The target is a protein from Galbibacter pacificus that contains a phage integrase N-terminal SAM-like domain. Its site is a mostly helical surface with adjoining loops, where leucines and tyrosines lie among charged residues.

The target sequence, which may be just one domain of the protein, is: MQIHPINREAYAKMRNQLELKAYSANTIRMYLSEFAHLLKLLNDYPVKRLTSQCLKDYFLYCLKQEKMCERKMNGKINAIKFYFEQVLHQPKMFFDIPRPKKPLTLPQNTK

The starting binder is a 120-residue nanobody: EVQLVESGGGLVQAGGSLRLSCAASGFTSEIERMTWYRQAPGKEREWVAAIFAGTMILYADSVKGRFTISRDNSKNTVYLQMNSLKPEDTAVYYCNVGEQKRRGDITDYWGQGTQVTVSS

Nothing here is measured: all structures and outcomes are computed predictions. Residues are numbered sequentially along each chain, without an antibody numbering scheme. Each round edits the running best, which is initially the starting design.

Round 1 makes R33L in the binder's CDR1, where the arginine only grazes target M1, K40 and L41. Is the binder predicted to be worse after R33L than the running best? Yes, it is predicted to bind far worse. The variant cannot be placed reliably on the target, and the arginine's faint contacts do not explain so large a loss.

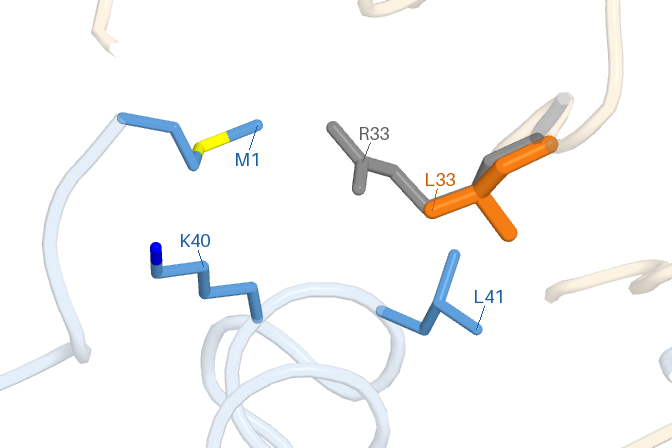
R33L is overlaid on the earlier complex, with the old side chain gray, the new one orange, and target M1, K40 and L41 blue. Only one of the repeated predictions is pictured each time, with dashes for its possible hydrogen bonds; a bond that most other predictions lack is treated as absent in the text.

Round 2 makes R33K at the same lightly engaged position. Is the R33K variant expected to be worse at binding the target than the running best? Yes, it is worse, and its placement is uncertain. Lysine keeps the positive charge, so charge alone seems unable to replace arginine.

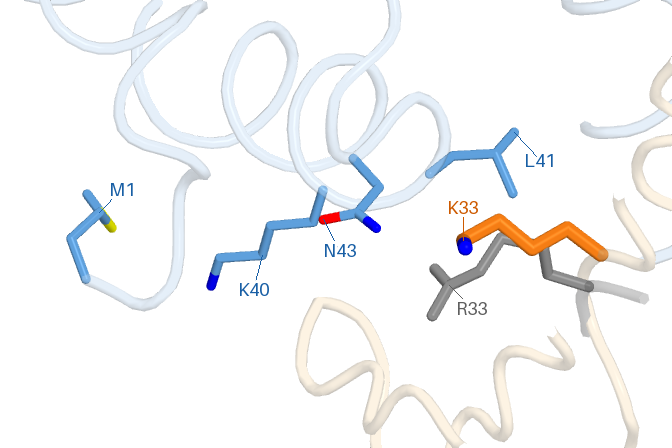
R33K is shown with target M1, K40, L41 and N43.

Round 3 makes R33W, putting a large aromatic in place of the arginine near target M1, K40 and L41. Weaker or stronger in the prediction: the binder with R33W? Weaker, again with no dependable binding geometry. Since aliphatic, aromatic and charged replacements all lose, arginine's particular shape or hydrogen bonding probably matters.

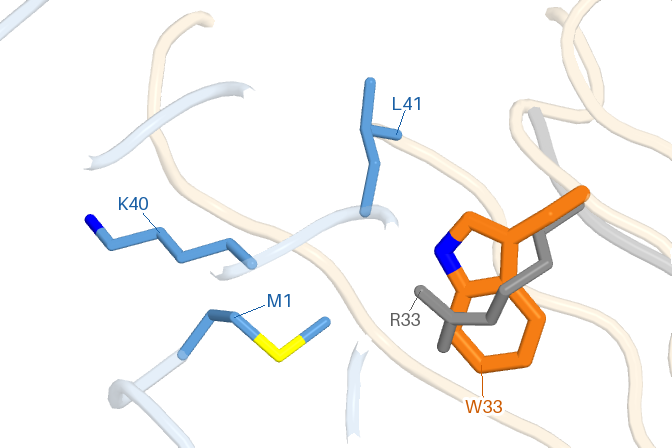
R33W is overlaid on the earlier complex beside target M1, K40 and L41.

Round 4 makes F52H in CDR2, where the phenylalanine rests against target L41 and L42. Does F52H leave a worse predicted binder than the running best? Yes, a worse one. Histidine still meets those leucines, while binder R33 gains contact with target L41 and N43, and binder L58 leaves target L50. A more polar ring likely suits this greasy patch less well.

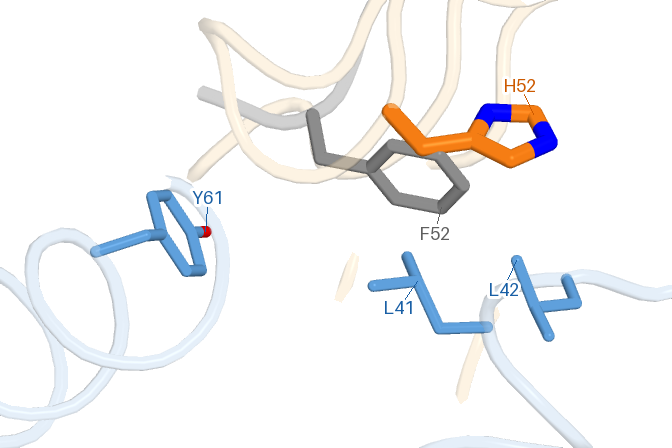
F52H is shown with target L41, L42 and Y61.

Round 5 makes R33G/G104Y. Binder R33 skims target M1, K40 and L41, and G104 in CDR3 skims M1 and K40. Is this variant modelled as worse at binding than the running best? Yes, far worse, with no reliable placement. Losing arginine fits the earlier results, but the effects of the two edits cannot be separated.

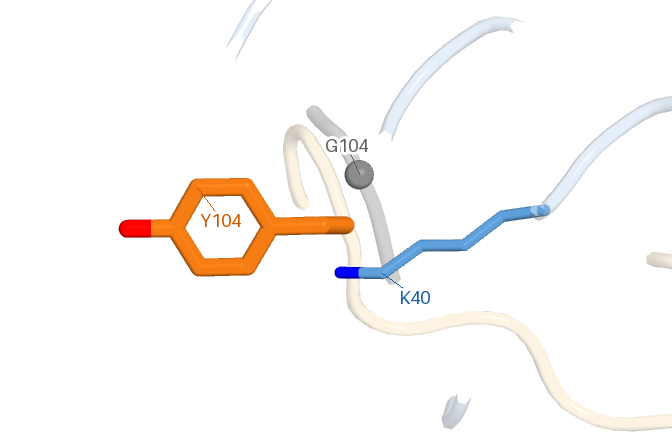
G104Y is overlaid on the earlier complex beside target K40.

Round 6 makes R33K/L58F. Binder R33 has only its faint contacts, while L58 in CDR2 lies against target Y45 and L50. Is the binder with R33K/L58F predicted to be weaker or stronger? Much weaker, and its position on the target is unresolved. R33K alone costs less, which suggests that the bulky ring at 58 adds harm, at least in this pairing.

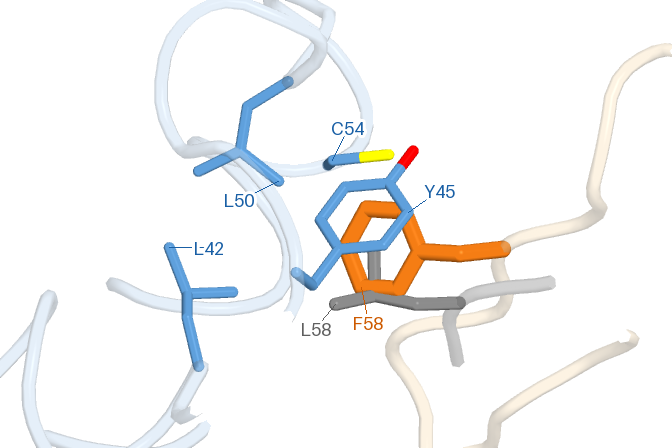
L58F is shown with target L42, Y45, L50 and C54.

Round 7 makes E32L in CDR1, where the glutamate sits against target L41 and Y61 and hydrogen-bonds to Y61. Is the binder expected to be worse after E32L than the running best? No, it is predicted to bind better, and E32L is carried forward. Leucine gives up the hydrogen bond but keeps the packing, and binder R33 now rests on target N43. A nonpolar side chain probably avoids the cost of partly burying a charge there.

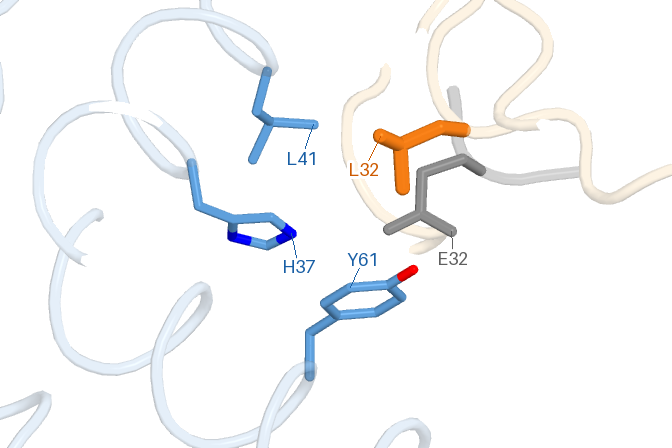
E32L is shown with target H37, L41 and Y61.

Round 8 makes F52W/D108R. Binder F52 covers target L41 and L42, and D108 in CDR3 just reaches target N43. Is this variant computed to be worse at binding than the running best? Yes, far worse, and no trustworthy complex emerges. Tryptophan may crowd the leucines, or the charge reversal may disturb CDR3, but neither edit is tested alone.

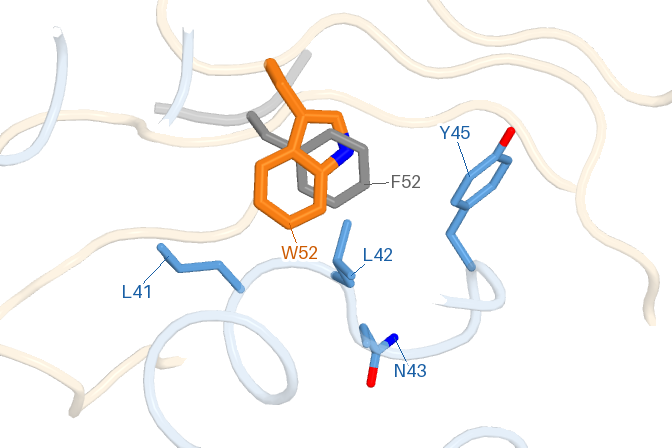
F52W is shown with target L41, L42, N43 and Y45.

Round 9 makes L58I, changing the CDR2 leucine that contacts target Y45 and L50. Weaker or stronger, as modelled: the binder with L58I? Stronger, so the running best becomes E32L/L58I. Isoleucine keeps target Y45 and meets C54 in place of L50. It is the same size as leucine but branches nearer the backbone, which points to a better fit of shape.

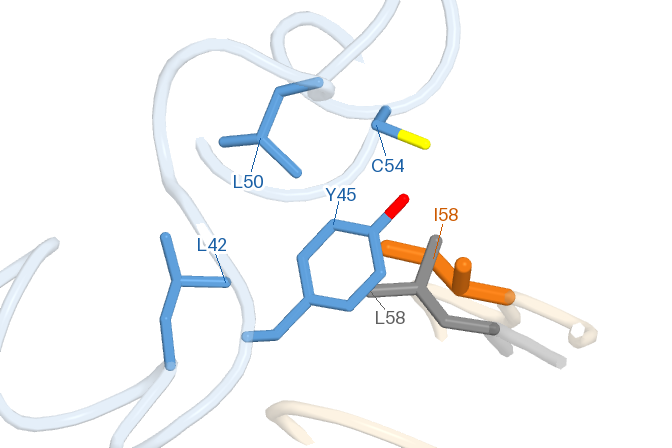
L58I is shown with target L42, Y45, L50 and C54.

Round 10 makes F52I, removing the ring that spans target L41 and L42. Is predicted binding worse after F52I than in the running best? Yes, it is worse. Isoleucine keeps L41 but loses L42. Binder M56 gains contact with target Y58, and binder Q100 a hydrogen bond to target Y61, yet these apparently cannot make up for phenylalanine's broad nonpolar face.

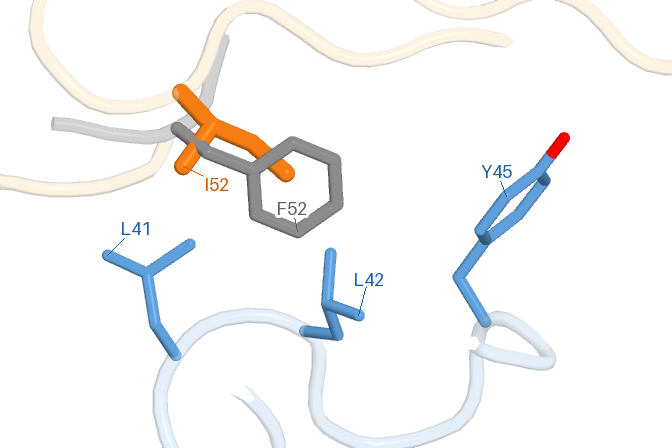
F52I is shown with target L41, L42 and Y45.

Round 11 makes L32Y, where the CDR1 leucine leans on target L41 and Y61. Is the L32Y variant predicted to be worse at binding than the running best? Yes, far worse. Tyrosine touches the same residues, so the contacts leave the drop unexplained. Its larger, rigid side chain may be hard to accommodate.

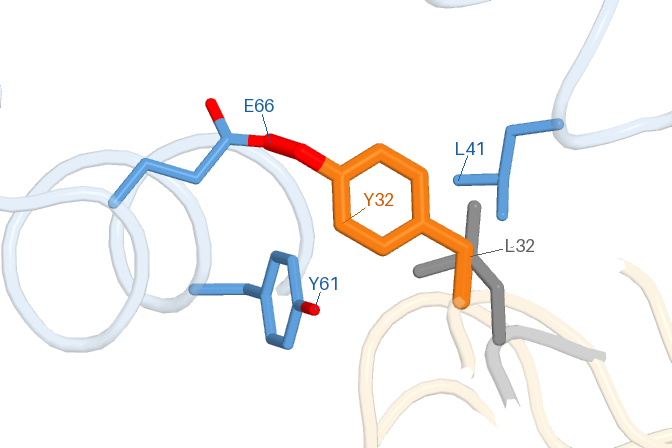
L32Y is shown with target L41, Y61 and E66.

Round 12 makes R103L in CDR3. The arginine forms salt bridges with target E34 and E66, lies along H37, and sits near the similarly charged K76. Is the binder with R103L expected to be weaker or stronger? Weaker. Leucine retains only the H37 contact, and the lost salt bridges likely outweigh any relief from repulsion by K76.

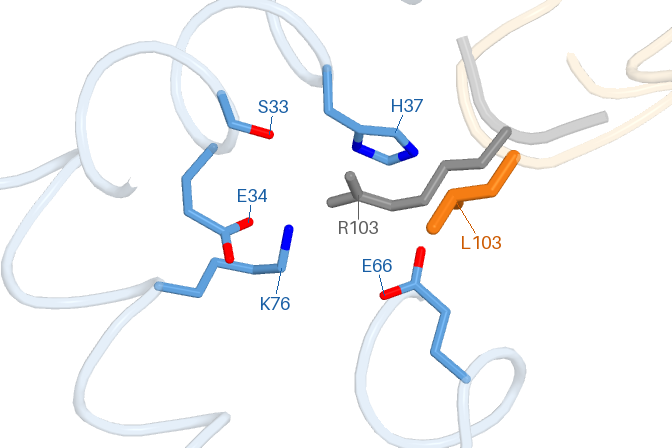
R103L is shown with target S33, E34, H37, E66 and K76.

Round 13 makes G104Q, where the CDR3 glycine brushes target M1, H37 and K40. Is the binder modelled as worse after G104Q than the running best? No, it is predicted to bind about the same, and the edit is not kept. Glutamine hydrogen-bonds to the backbone of target S33, and to target K40 through its own side chain and backbone. These bonds may only repay the cost of displacing water and ordering a flexible side chain.

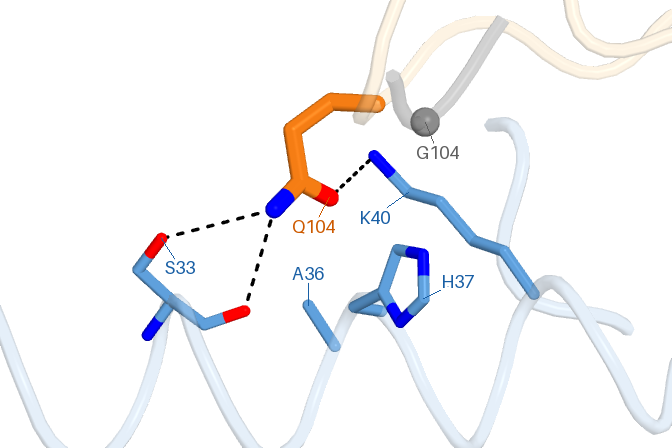
G104Q is shown with target S33, A36, H37 and K40.

Round 14 makes R33L/I106F. In the running best, binder R33 hydrogen-bonds to the backbone of target K40 and L41 and rests on N43, while I106 in CDR3 contacts target M1 and K40. Is this variant expected to be worse at binding than the running best? Yes, far worse, with no reliable placement. Leucine's side chain cannot make those hydrogen bonds. Since R33L is already very costly alone in round 1, little can be inferred about I106F.

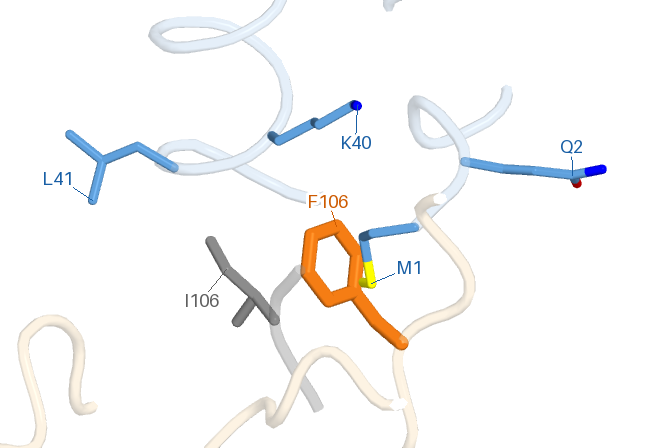
I106F is overlaid on the earlier complex beside target M1, Q2, K40 and L41.

Round 15 makes L32K/I58S. Binder L32 touches target L41 and Y61, and binder I58 touches target Y45 and C54. Weaker or stronger in the prediction: the binder with L32K/I58S? Far weaker. Lysine keeps Y61 and forms a salt bridge with target E66 but leaves L41, and serine keeps only Y45. Binder R103 loses its own bridge to E66 and its closeness to target K76, binder I106 loses target K40, and binder F52 gains target Y45. Reduced hydrophobic packing and competition for E66 may both contribute.

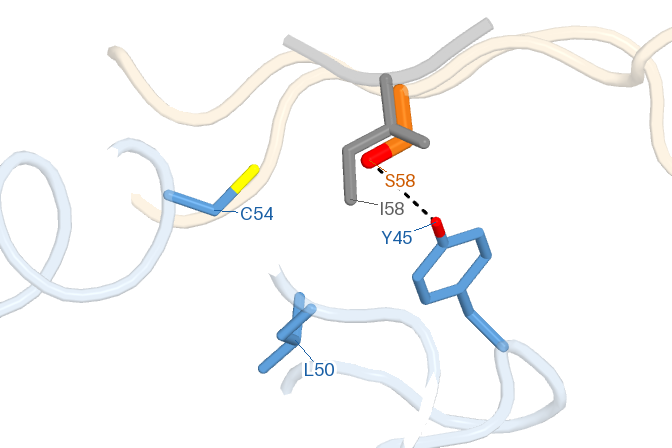
I58S is shown with target Y45, L50 and C54.

Round 16 makes F52I/G104S. Binder F52 lies on target L41 and L42, and G104 grazes target M1, H37 and K40. Is predicted binding worse after these edits than in the running best? Yes, far worse. Isoleucine holds only L41, and serine just brushes M1. Binder M56 gains target Y58, but binder I58 leaves target C54, and hydrogen bonds vanish from binder E30 to target Y61 and from binder R33 to the target K40 backbone. The loss exceeds that of F52I alone, so serine seems to add a cost in this pairing, although glutamine at 104 is tolerated by itself.

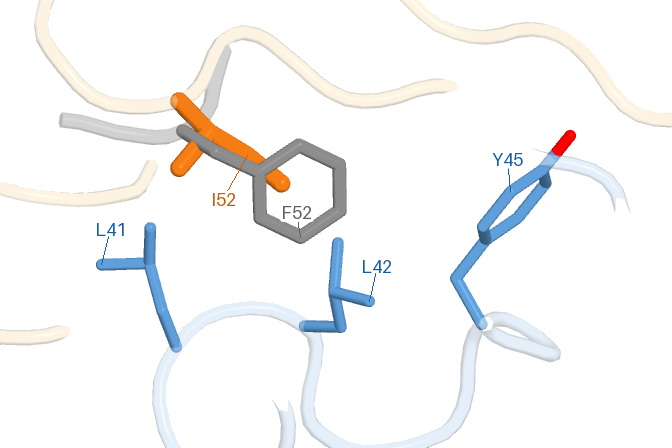
F52I is shown beside target L41, L42 and Y45.

Round 17 makes I58M, where the CDR2 isoleucine nestles against target Y45 and C54. Is the I58M variant computed to be worse at binding than the running best? Yes, it is worse. Methionine keeps the same partners, and binder F52 and M56 even gain target Y45 and Y58, respectively. The contacts do not explain the loss, though holding flexible methionine still may cost more than holding isoleucine.

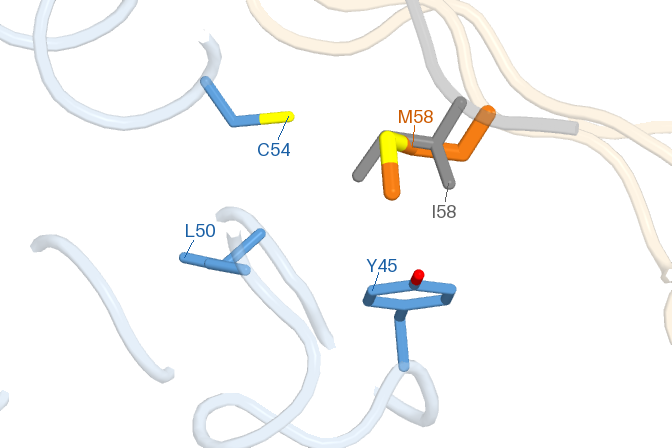
I58M is shown with target Y45, L50 and C54.

Round 18 makes A53L/T55V in CDR2. Binder A53 contacts target Y61, and T55 only just reaches target D57. Is the binder with A53L/T55V predicted to be weaker or stronger? Stronger, and both edits are kept. The new leucine reaches target L41, Y58 and Y61, while valine still only grazes D57. Binder L32 gives up target Y61, and binder I106 gives up target K40. Fuller hydrophobic packing at 53 is a plausible cause, but the gain can be credited only to the pair.

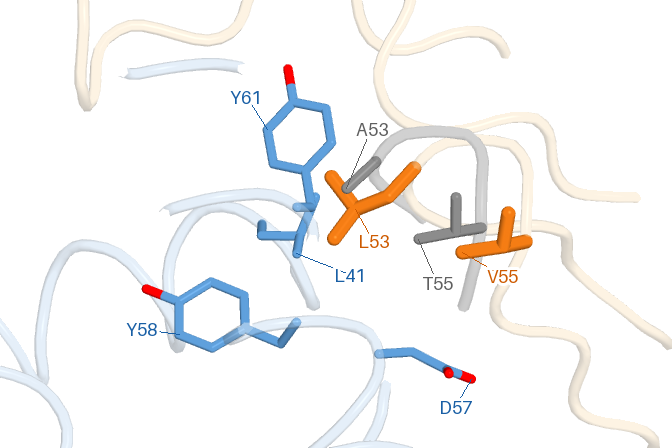
A53L/T55V is shown with target L41, D57, Y58 and Y61.

The best design overall carries E32L/A53L/T55V/L58I. It is predicted to bind far better than the starting design, and its interface is modelled with confidence.

Its sequence is: EVQLVESGGGLVQAGGSLRLSCAASGFTSEILRMTWYRQAPGKEREWVAAIFLGVMIIYADSVKGRFTISRDNSKNTVYLQMNSLKPEDTAVYYCNVGEQKRRGDITDYWGQGTQVTVSS

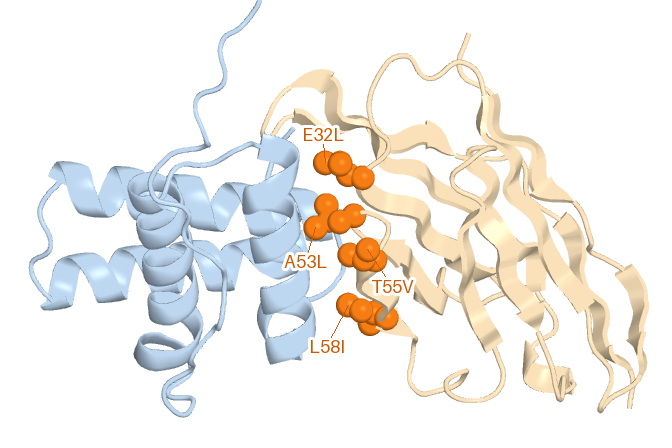
The whole final complex is shown with the target pale blue, the binder pale orange, and side chains that differ from the start as orange spheres.

Against this target, the predictions favor well-fitted nonpolar side chains over the patch formed by target L41, L42, Y45, C54, Y58 and Y61. On the binder, that means leucine at 32, phenylalanine at 52, isoleucine at 58, and leucine at 53 together with valine at 55. Around the patch they favor arginine at binder 33, bonding to the backbone of target K40 and L41, and at binder 103, pairing with target E34 and E66. Several unedited binder residues also carry the modelled interface: E30 bonds to target Y61, M56 meets target C54, and framework Y37 and W47 meet target D44 and Y45, respectively. Binder I106 rests on target M1, and glycine suffices at 104, where its backbone bonds to target K40.

The predictions argue against replacing either arginine, even where its contacts at first look faint. They also disfavor glutamate or tyrosine at binder 32, histidine or isoleucine at 52, and methionine at 58. Lysine at 32, tryptophan at 52, and phenylalanine or serine at 58 are suspect too, although each appears only in a pair. Extra contacts alone do not ensure better predicted binding, and shape appears to matter as much as hydrophobicity.